Researcher: The target is an endolysin, or possibly one domain of it, with this sequence: MQINSDGISLIKSFEGTRLQAYQDIKGVWTIGTGTTVYPNGQYVKQGDSITQDQATQYLTYDMQRFVNSVNSLVKVTLNQNQFNALVSLVYNIGATAFANSTLLKKLNAGDYQGAKAQFTAWSYSGGQYSKGLNNRRLKEQQLFGA

The starting minibinder is: EELDFDAIGPALRAELADAYAAGPEAFEAFIAEAANDPGYSSFDRLFLRELLRRYRAGGITFEELGRRIYR

Computed backbone of the complex, before any changes:
């Protein structure tokens, strides 16, 4: 399956977009919607500038590894809403965390409701509740069940 | 230098508007909490940290924030 424009819009709603390169909290040069490496393999550098269309193109490109992870790890049928929600989740938590999740285990057992309920299990960072993570999880959960 | 309220995530922008509507104390509490919340992007957290610094220093007033949030 492939992420569609609804899934891309969901991710953009969480991440925002910058057209001028900036350094993130860790000092990594970043542009667009979280892009640090361009599709050609070159790193974002100081002084880089892009258009809005380029930012969308780069985000779509960056998403493909997460699309591939969902397609590889999920062994049951998904509708488009479920697929988009899972790609957004995997983008945020990473493929390794998803691969080892109770969510994926329940989903691959055919327990779609149990999988839906597991989205909010990913509302913690370092054992502490995160309102920001929970807000993302609830929107992804709602999309999954739509 | 100048805070760009259009560069932050749309979800964060909507939450800022909700926090603003709840009043100046609720607004400050929200941005202080969100500025260190990994559920927001790195850019959004950097934005919120600078906003909080200016707000606490009196460099941007609650009234000015309304004009920037509700453009």
């Amino acid at each position: 399956m492939q992420i569609n424009s609804d899934g891309i819009s969901l991710i953009k709603s969480f991440e925002g977009t910058r057209l001028q390169a900036y350094q993130d909290i860790k000092g990594v040069w970043t542009i667009g919607t979280g892009t640090t490496v361009y599709p050609n393999g070159q790193y974002v550098k100081q002084g880089d500038s892009i258009t809005q269309d380029q930012a969308t193109q780069y985000l779509t490109y960056d998403m493909q590894r997460f699309v591939n992870s969902v397609n590889s790890l999920v062994k049951v049928t998904l509708n488009q809403n479920q697929f988009n929600a899972l790609v957004s989740l995997v983008y945020n938590i990473g493929a390794t965390a998803f691969a080892n999740s109770t969510l994926l285990k329940k989903l691959n057992a055919g327990d779609y409701q149990g999988a839906k309920a597991q989205f909010t299990a990913w509302s913690y960072s370092g054992g502490q509740y995160s309102k920001g993570l929970n807000n993302r999880r609830l929107k992804e959960q709602q999309l999954f069940g739509a | 230098e100048e805070l760009d309220f259009d560069a932050i995530g749309p979800a964060l922008r909507a939450e800022l508007a909700d926090a603003y509507a709840a009043g100046p104390e609720a607004f400050e509490a929200f941005i202080a909490e969100a500025a260190n919340d990994p559920g927001y992007s790195s850019f959004d957290r950097l934005f919120l940290r600078e906003l909080l610094r200016r707000y606490r220093a009196g460099g941007i007033t609650f009234e000015e924030l309304g004009r920037r949030i509700y453009r």

Modeller: Every structure and binding outcome here is a computed prediction, with no experimental measurement behind it.

Researcher: Is the interaction likely to be reinforced by changing the binder's alanine 7 to isoleucine and phenylalanine 43 to glutamate?

Modeller: No, likely undermined, and severely. In the starting design, Ala7 rests against the target's Arg18, and Phe43 against Arg18 and Tyr22. The variant cannot be placed reliably on the target, so its contacts are unknown. Trading a ring for a charge may hurt, but either replacement could be responsible. The starting design remains the baseline.

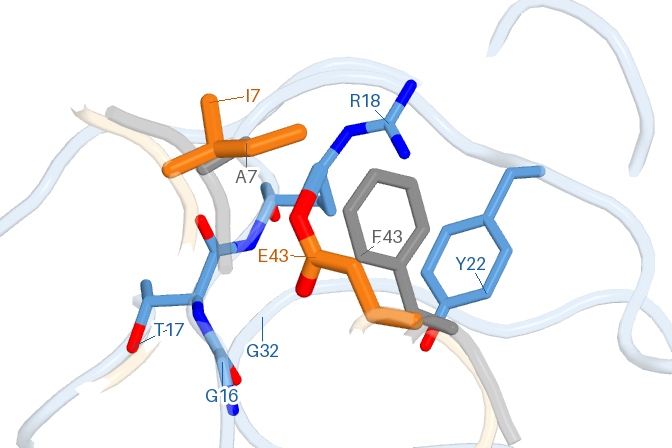
Phenylalanine 43 to glutamate and alanine 7 to isoleucine, with old side chains gray, new ones orange, and target residues including Arg18 and Tyr22 blue. Each close-up shows one of several predicted models, with close polar atoms joined by dashes; the text follows the consensus of the predictions, so the two can differ.

Researcher: Does glutamate 64 to aspartate make it a weaker binder?

Modeller: No, predicted binding is about the same. This position in the fourth helix makes no lasting target contact with either acid, so shortening it probably matters little. The baseline keeps glutamate.

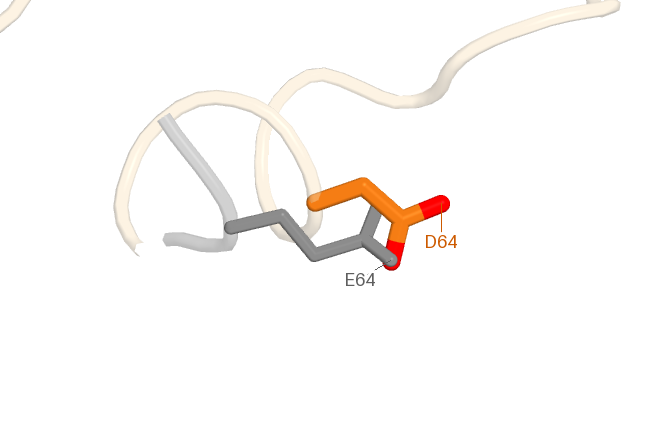
Glutamate 64 to aspartate, with no target residue near enough to draw.

Researcher: If the baseline acquires aspartate 44 to leucine, which way would binding move?

Modeller: Upward, most likely. Asp44, in the third helix, only grazes the target's Phe14, whereas leucine lies against the target's Glu15. Removing a negative charge near that glutamate plausibly helps. The binder's Ala7 leaves Arg18 but gains a backbone hydrogen bond with the target's Thr17, Ser41 bonds to the target's Glu15 backbone, and Phe43 reaches its Gly16. Leu44 joins the baseline.

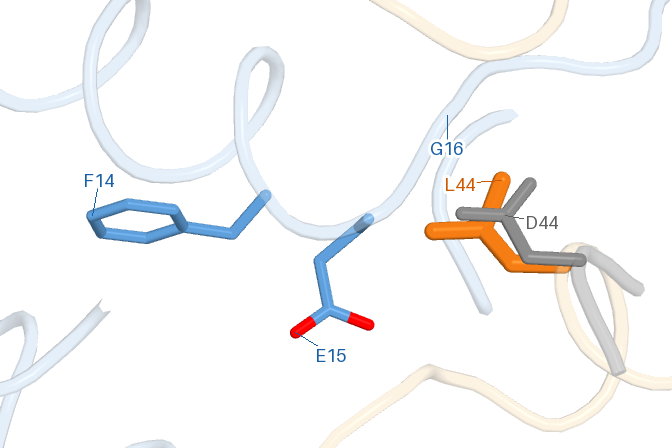
Aspartate 44 to leucine, beside the target's Phe14, Glu15 and Gly16.

Researcher: Say whether arginine 49 to leucine raises binding.

Modeller: It doesn't; it lowers predicted binding. Arg49, further along that helix, brushes the target's Ile25, and leucine has no steady contact, although the binder's Ser42 now meets the target's Asp24. Such small shifts don't explain the decline. Arginine stays.

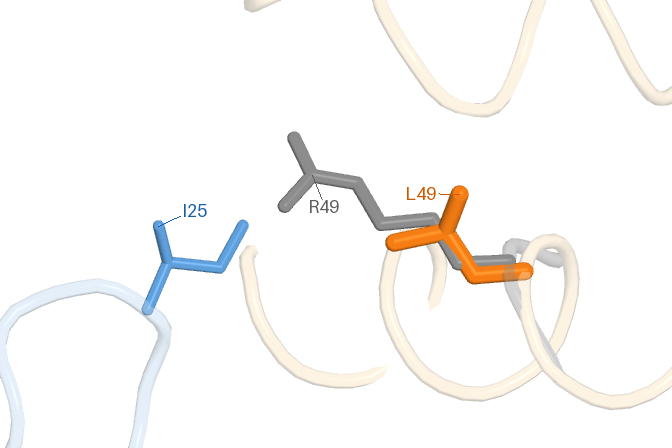
Arginine 49 to leucine, near the target's Ile25.

Researcher: Is the interaction likely to be reinforced by proline 10 to glycine?

Modeller: Yes, likely reinforced. Pro10, in the first helix, sits against the target's Ser13, which glycine hardly reaches. However, the binder's Ala11 gains contact with the target's Phe14, and Ser42 with its Asp24. Removing the rigid ring may let neighbours settle closer. Gly10 is carried forward.

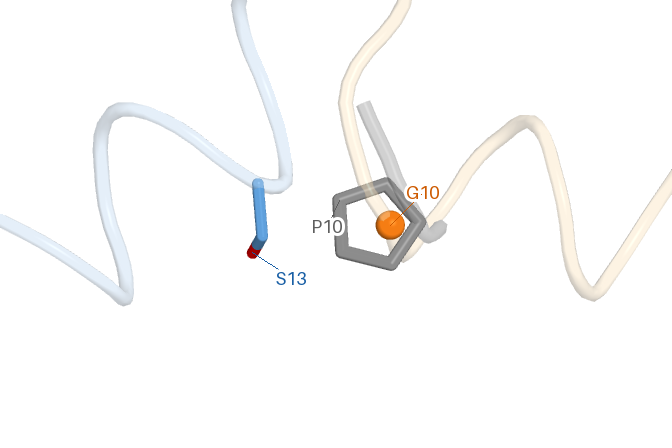
Proline 10 to glycine, next to the target's Ser13.

Researcher: Do alanine 7 to isoleucine and tyrosine 40 to phenylalanine together weaken binding?

Modeller: Yes, it is predicted to be much weaker. Both loop positions keep their contacts, 7 with the target's Thr17 backbone and 40 with its Gly132. The binder's Asp37 loses a hydrogen bond to the target's Lys131 backbone, but that hardly explains so large a drop, and the replacements can't be judged separately. Neither is kept.

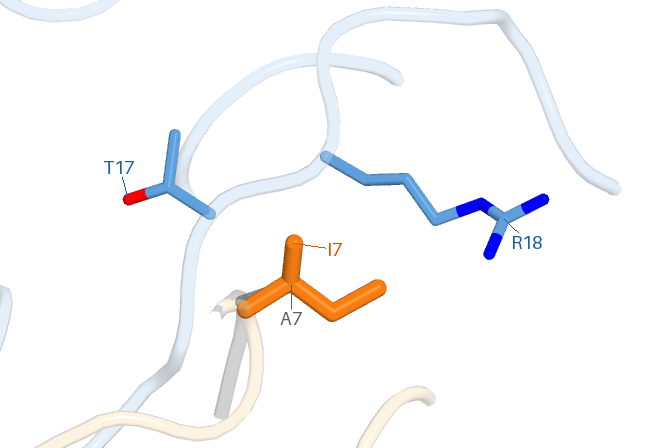
Alanine 7 to isoleucine, beside the target's Thr17 and Arg18.

Researcher: With glutamate 2 to tryptophan and leucine 44 to glutamine, where would binding go?

Modeller: Upward, most likely. Glu2, in the opening loop, has no regular partner, while tryptophan lies against the target's Arg18 and Tyr22, both good company for a broad aromatic ring. Gln44 keeps leucine's contact with the target's Glu15, and its amide adds a hydrogen bond to the Phe14 backbone. The Asp37 bond to Lys131 and the Ser42 contact with Asp24 disappear. Either replacement could supply the gain, and both enter the baseline.

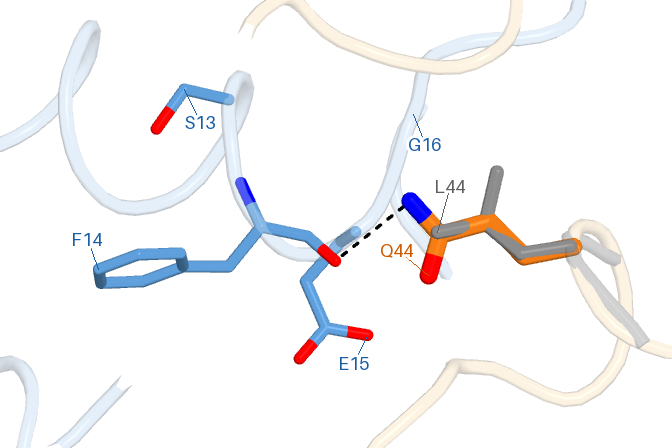
Leucine 44 to glutamine, beside the target's Ser13, Phe14, Glu15 and Gly16.

Researcher: Tell me whether leucine 46 to phenylalanine raises binding.

Modeller: It doesn't; predicted binding falls sharply. Leu46, in the third helix, nestles against the target's Tyr22, Asp24 and Ile25, and phenylalanine holds none of them. The binder's Trp2 also loses Arg18 and Tyr22, and Ser42 loses its hydrogen bond to the target's Ile25 backbone. The ring probably fits badly and unsettles the surrounding interface. Leucine stays.

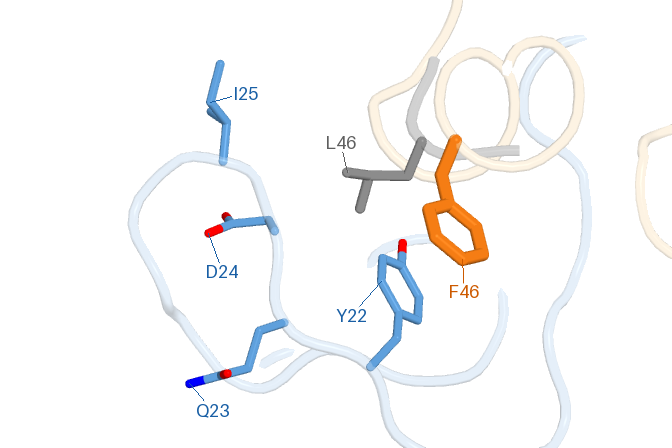
Leucine 46 to phenylalanine, facing the target's Tyr22, Gln23, Asp24 and Ile25.

Researcher: Is leucine 46 to glycine likely to reinforce the interaction?

Modeller: No, likely undermined. Glycine gives up leucine's contacts, and the same Trp2 and Ser42 interactions vanish. It leaves the space empty and may also loosen the helix. With larger and smaller residues both faring worse, this site seems to need leucine's size and shape, which the baseline retains.

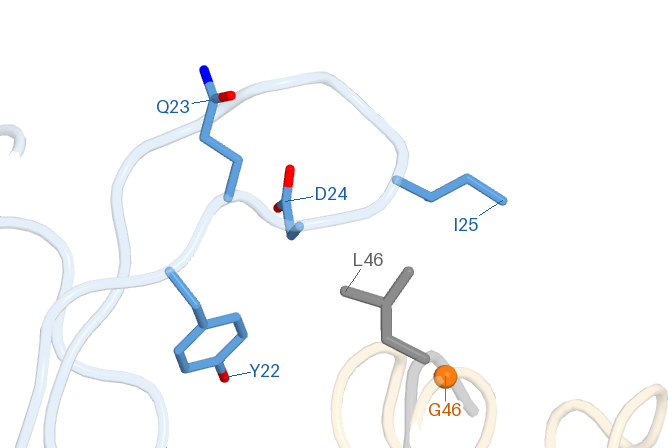
Leucine 46 to glycine, facing the target's Tyr22, Gln23, Asp24 and Ile25.

Researcher: Do glycine 10 to leucine and tyrosine 40 to leucine make a weaker binder?

Modeller: Yes, weaker in the prediction. Leu10 only skims the target's Ser13, as glycine does, and the binder's Ala11 loses its snug fit against that serine. Leu40 drops tyrosine's contact with the target's Gly132, perhaps because a flat ring lies better over a glycine. The cost can't be divided between them, and the baseline takes neither.

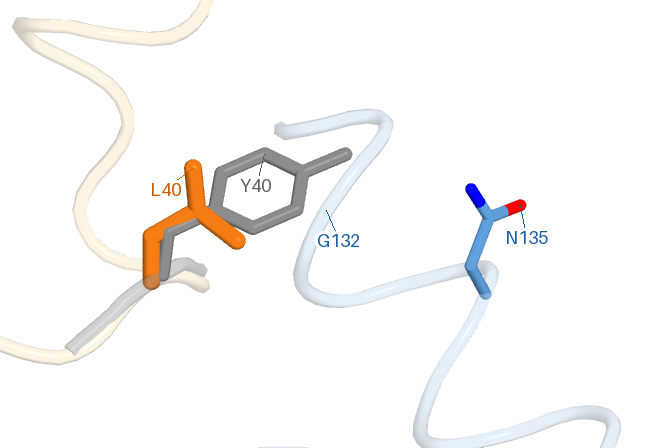
Tyrosine 40 to leucine, near the target's Gly132 and Asn135.

Researcher: Suppose the baseline acquires phenylalanine 43 to alanine. Which direction would binding move?

Modeller: Downward, most likely. From the third helix, Phe43 spans the target's Gly16, Arg18 and Tyr22, while alanine reaches only Tyr22. A methyl group presumably covers too little of this surface, so phenylalanine stays.

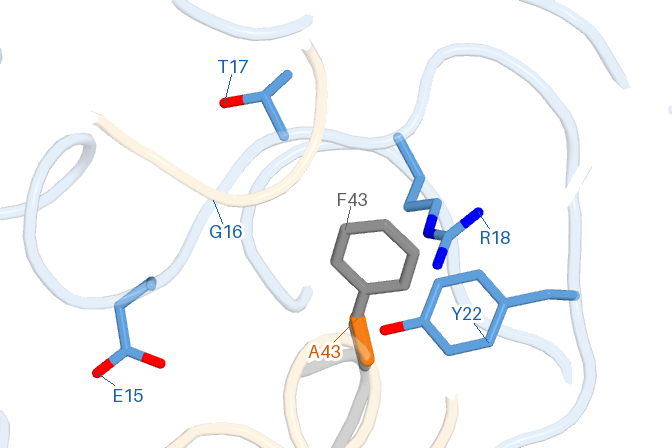
Phenylalanine 43 to alanine, among target residues including Gly16, Arg18 and Tyr22.

Researcher: Does phenylalanine 43 to tryptophan raise binding?

Modeller: It doesn't; it lowers the predicted affinity. Trp43 keeps the target's Arg18 and Tyr22 but loses Gly16. The binder's Trp2 comes away from Arg18 and Tyr22, and its Arg45 from the target's Ile25. The larger ring may crowd a patch shared with Trp2. The baseline is unchanged.

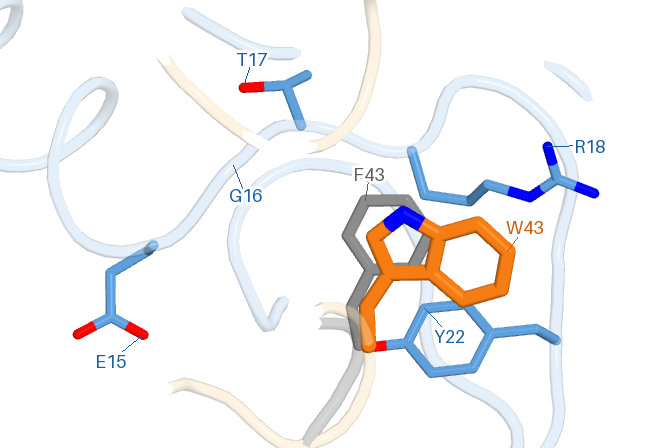
Phenylalanine 43 to tryptophan, among target residues including Gly16, Arg18 and Tyr22.

Researcher: Is the interaction likely to be reinforced by alanine 11 to phenylalanine?

Modeller: Yes, likely reinforced. Ala11, in the first helix, touches the target's Ser13 and Phe14 and has a backbone hydrogen bond with Ser13. Phenylalanine gives up that bond but touches both residues and extends to the target's Leu10 and Lys139. The binder's Pro38 also gains contact with the target's Ser130. Covering more nonpolar surface, perhaps including the lysine's carbon chain, probably outweighs the lost bond. Phe11 joins the baseline.

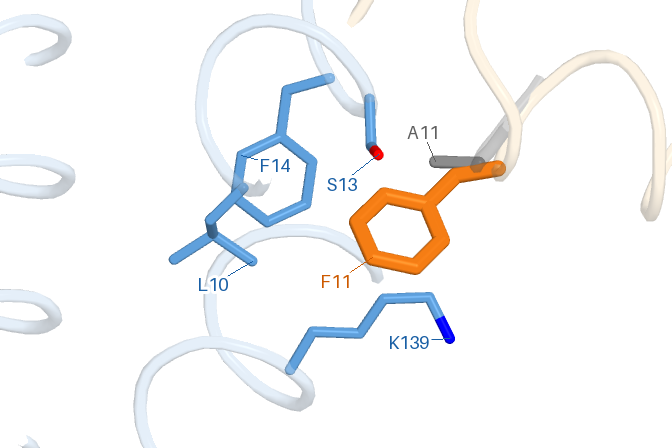
Alanine 11 to phenylalanine, beside the target's Leu10, Ser13, Phe14 and Lys139.

Researcher: Would proline 38 to glycine with phenylalanine 43 to asparagine weaken binding?

Modeller: Yes, it is expected to be weaker. Pro38, in the loop before the third helix, rests on the target's Ser125 and Ser130, while glycine just brushes Ser125. Asn43 keeps Arg18 and Tyr22 and hydrogen-bonds to Arg18, but loses Gly16. The binder's Trp2 and Ala7 also gain interactions with Arg18, while Phe11 leaves the target's Leu10 and Ser13 for Asn135. New hydrogen bonds apparently don't offset the lost close contacts, though neither replacement is isolated. Both are dropped.

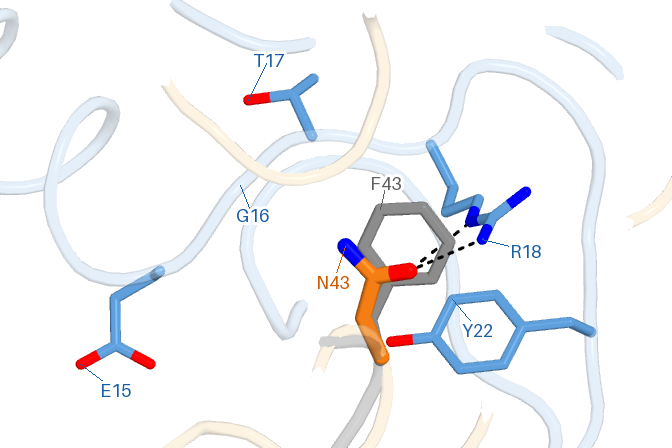
Phenylalanine 43 to asparagine, among target residues including Gly16, Arg18 and Tyr22.

Researcher: If the baseline gains alanine 7 to valine, which way would binding move?

Modeller: Downward, most likely. The backbone hydrogen bond with the target's Thr17 survives, but the binder's Trp2 loses the target's Tyr22. A branched side chain may be awkward in this loop, which would also fit the poor predictions for both variants containing Ile7. Alanine stays.

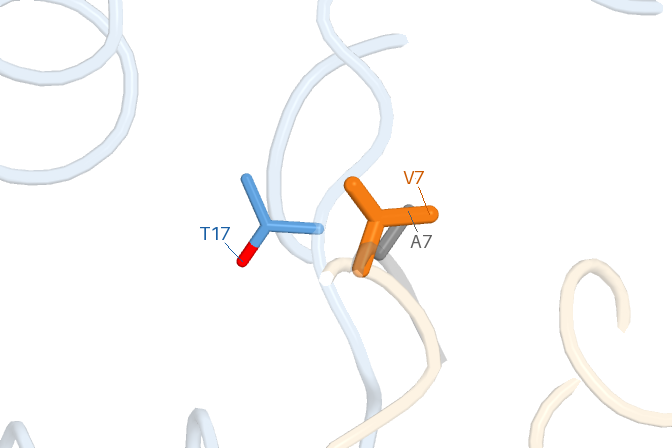
Alanine 7 to valine, next to the target's Thr17.

Researcher: Say whether glycine 39 to leucine raises binding.

Modeller: It doesn't; modelled binding falls. The loop residue Gly39 lightly touches the target's Ser130, Gly132, Leu133 and Arg136, and leucine presses against Gly132, Leu133 and Arg136. Yet the binder's Asp37 loses its hydrogen bond to Ser130, and Phe11 shifts from the target's Leu10 and Ser13 to Asn135 and Arg136. The added bulk seems to displace better interactions, so glycine is retained.

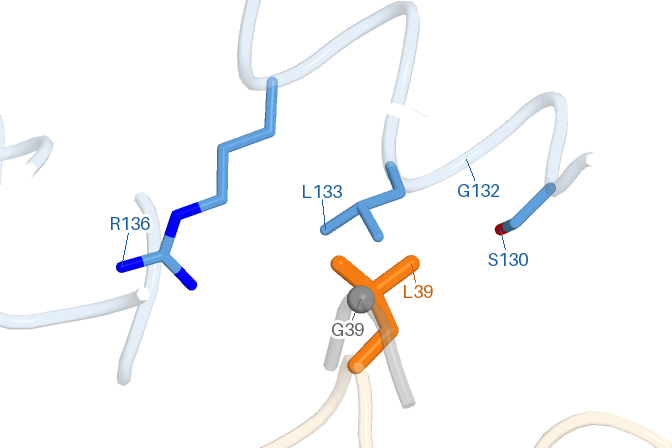
Glycine 39 to leucine, beside the target's Ser130, Gly132, Leu133 and Arg136.

Researcher: Is the binder's glutamate 15 to tyrosine likely to reinforce the interaction?

Modeller: No, it is likely left as is. From the first helix, glutamate hydrogen-bonds to the target's Asn135, whereas tyrosine leans against it. The exchange appears roughly even, and the baseline keeps glutamate.

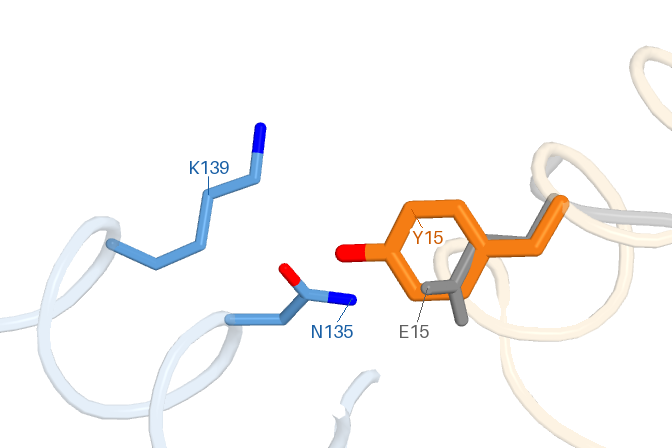
The binder's glutamate 15 to tyrosine, near the target's Asn135 and Lys139.

Researcher: Do glycine 39 to alanine and serine 42 to glutamate make a weaker binder?

Modeller: Yes, weaker as modelled. Ala39 meets the target's Gly132 and Leu133 and makes a backbone hydrogen bond to Arg136, while Pro38 makes one to the target's Asn92. However, the binder's Asp37 loses its bond to Gly132, and Phe11 shifts as it does with Leu39. Glu42, in the third helix, keeps serine's bond to the Ile25 backbone but brings a negative charge against the target's Asp24. Crowding, repulsion or both could be responsible. Neither replacement is adopted.

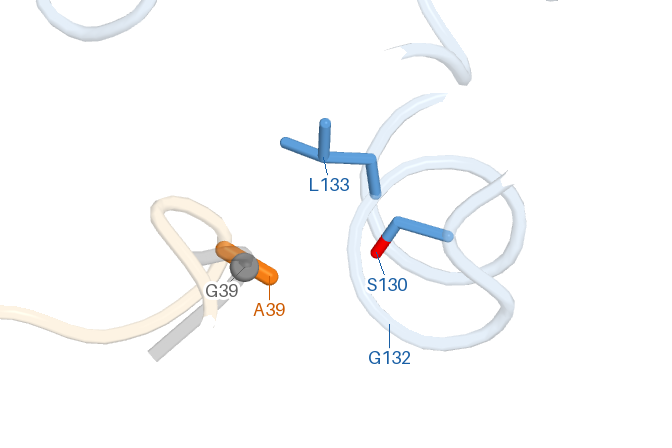
Glycine 39 to alanine, beside the target's Ser130, Gly132 and Leu133.

Researcher: Where would binding move with isoleucine 8 to glutamate?

Modeller: Steeply downward, most likely. The loop residue Ile8 only grazes the target's Glu15 and Gly16, as does glutamate, which also brushes Ser13. Elsewhere, the binder's Trp2 loses Arg18, Pro38 loses Ser130, and Phe11 trades Leu10 for Asn135 and Arg136. The charge may be unwelcome near the target's Glu15, or isoleucine may support the binder's own fold. It stays in the baseline.

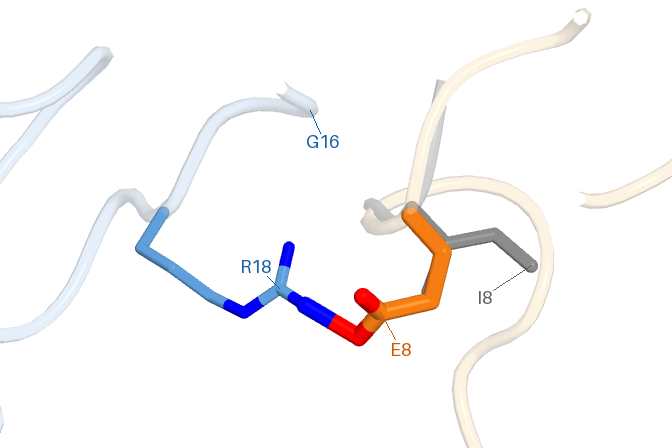
Isoleucine 8 to glutamate, near the target's Gly16 and Arg18.

Researcher: Which design is best overall?

Modeller: The baseline carrying glutamate 2 to tryptophan, proline 10 to glycine, alanine 11 to phenylalanine and aspartate 44 to glutamine, by way of leucine. It is predicted to bind far better than the starting design, with a confidently modelled interface.

Its sequence is: EWLDFDAIGGFLRAELADAYAAGPEAFEAFIAEAANDPGYSSFQRLFLRELLRRYRAGGITFEELGRRIYR

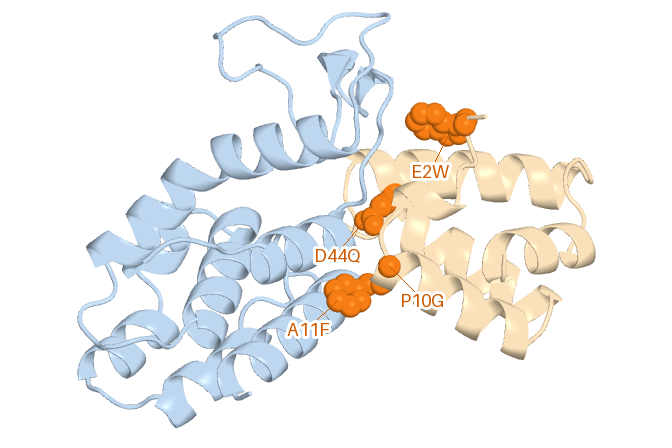
The final complex, with the target pale blue, the binder pale orange and side chains that differ from the start as orange spheres.

Researcher: What does this target want from a binder?

Modeller: The predictions favor well-fitted hydrophobic side chains. The binder's Phe43 and Trp2 share the target's Arg18 and Tyr22, though Trp2 is never assessed alone. Leu46 fits against Tyr22, Asp24 and Ile25, and Phe11 covers Leu10, Ser13, Phe14 and Lys139. Pro38 and Tyr40 rest on the target's stretch from Ser125 to Gly132.

Hydrogen bonds surround these contacts, often to the target's backbone: from the binder's Ala7 to Thr17, Asp37 to Ser130 and Gly132, Ser41 to Glu15, Ser42 to Ile25, and an uncharged Gln44 to Phe14. The predictions also favor small residues at binder positions 7, 10 and 39, and keeping Ile8 and Arg49 despite their light contact.

They argue against enlarging or shrinking Phe43 and Leu46, against branching at position 7, and against acids near the target's Glu15 and possibly its Asp24. Extra contact at one position seems to help only when the rest of the interface stays seated.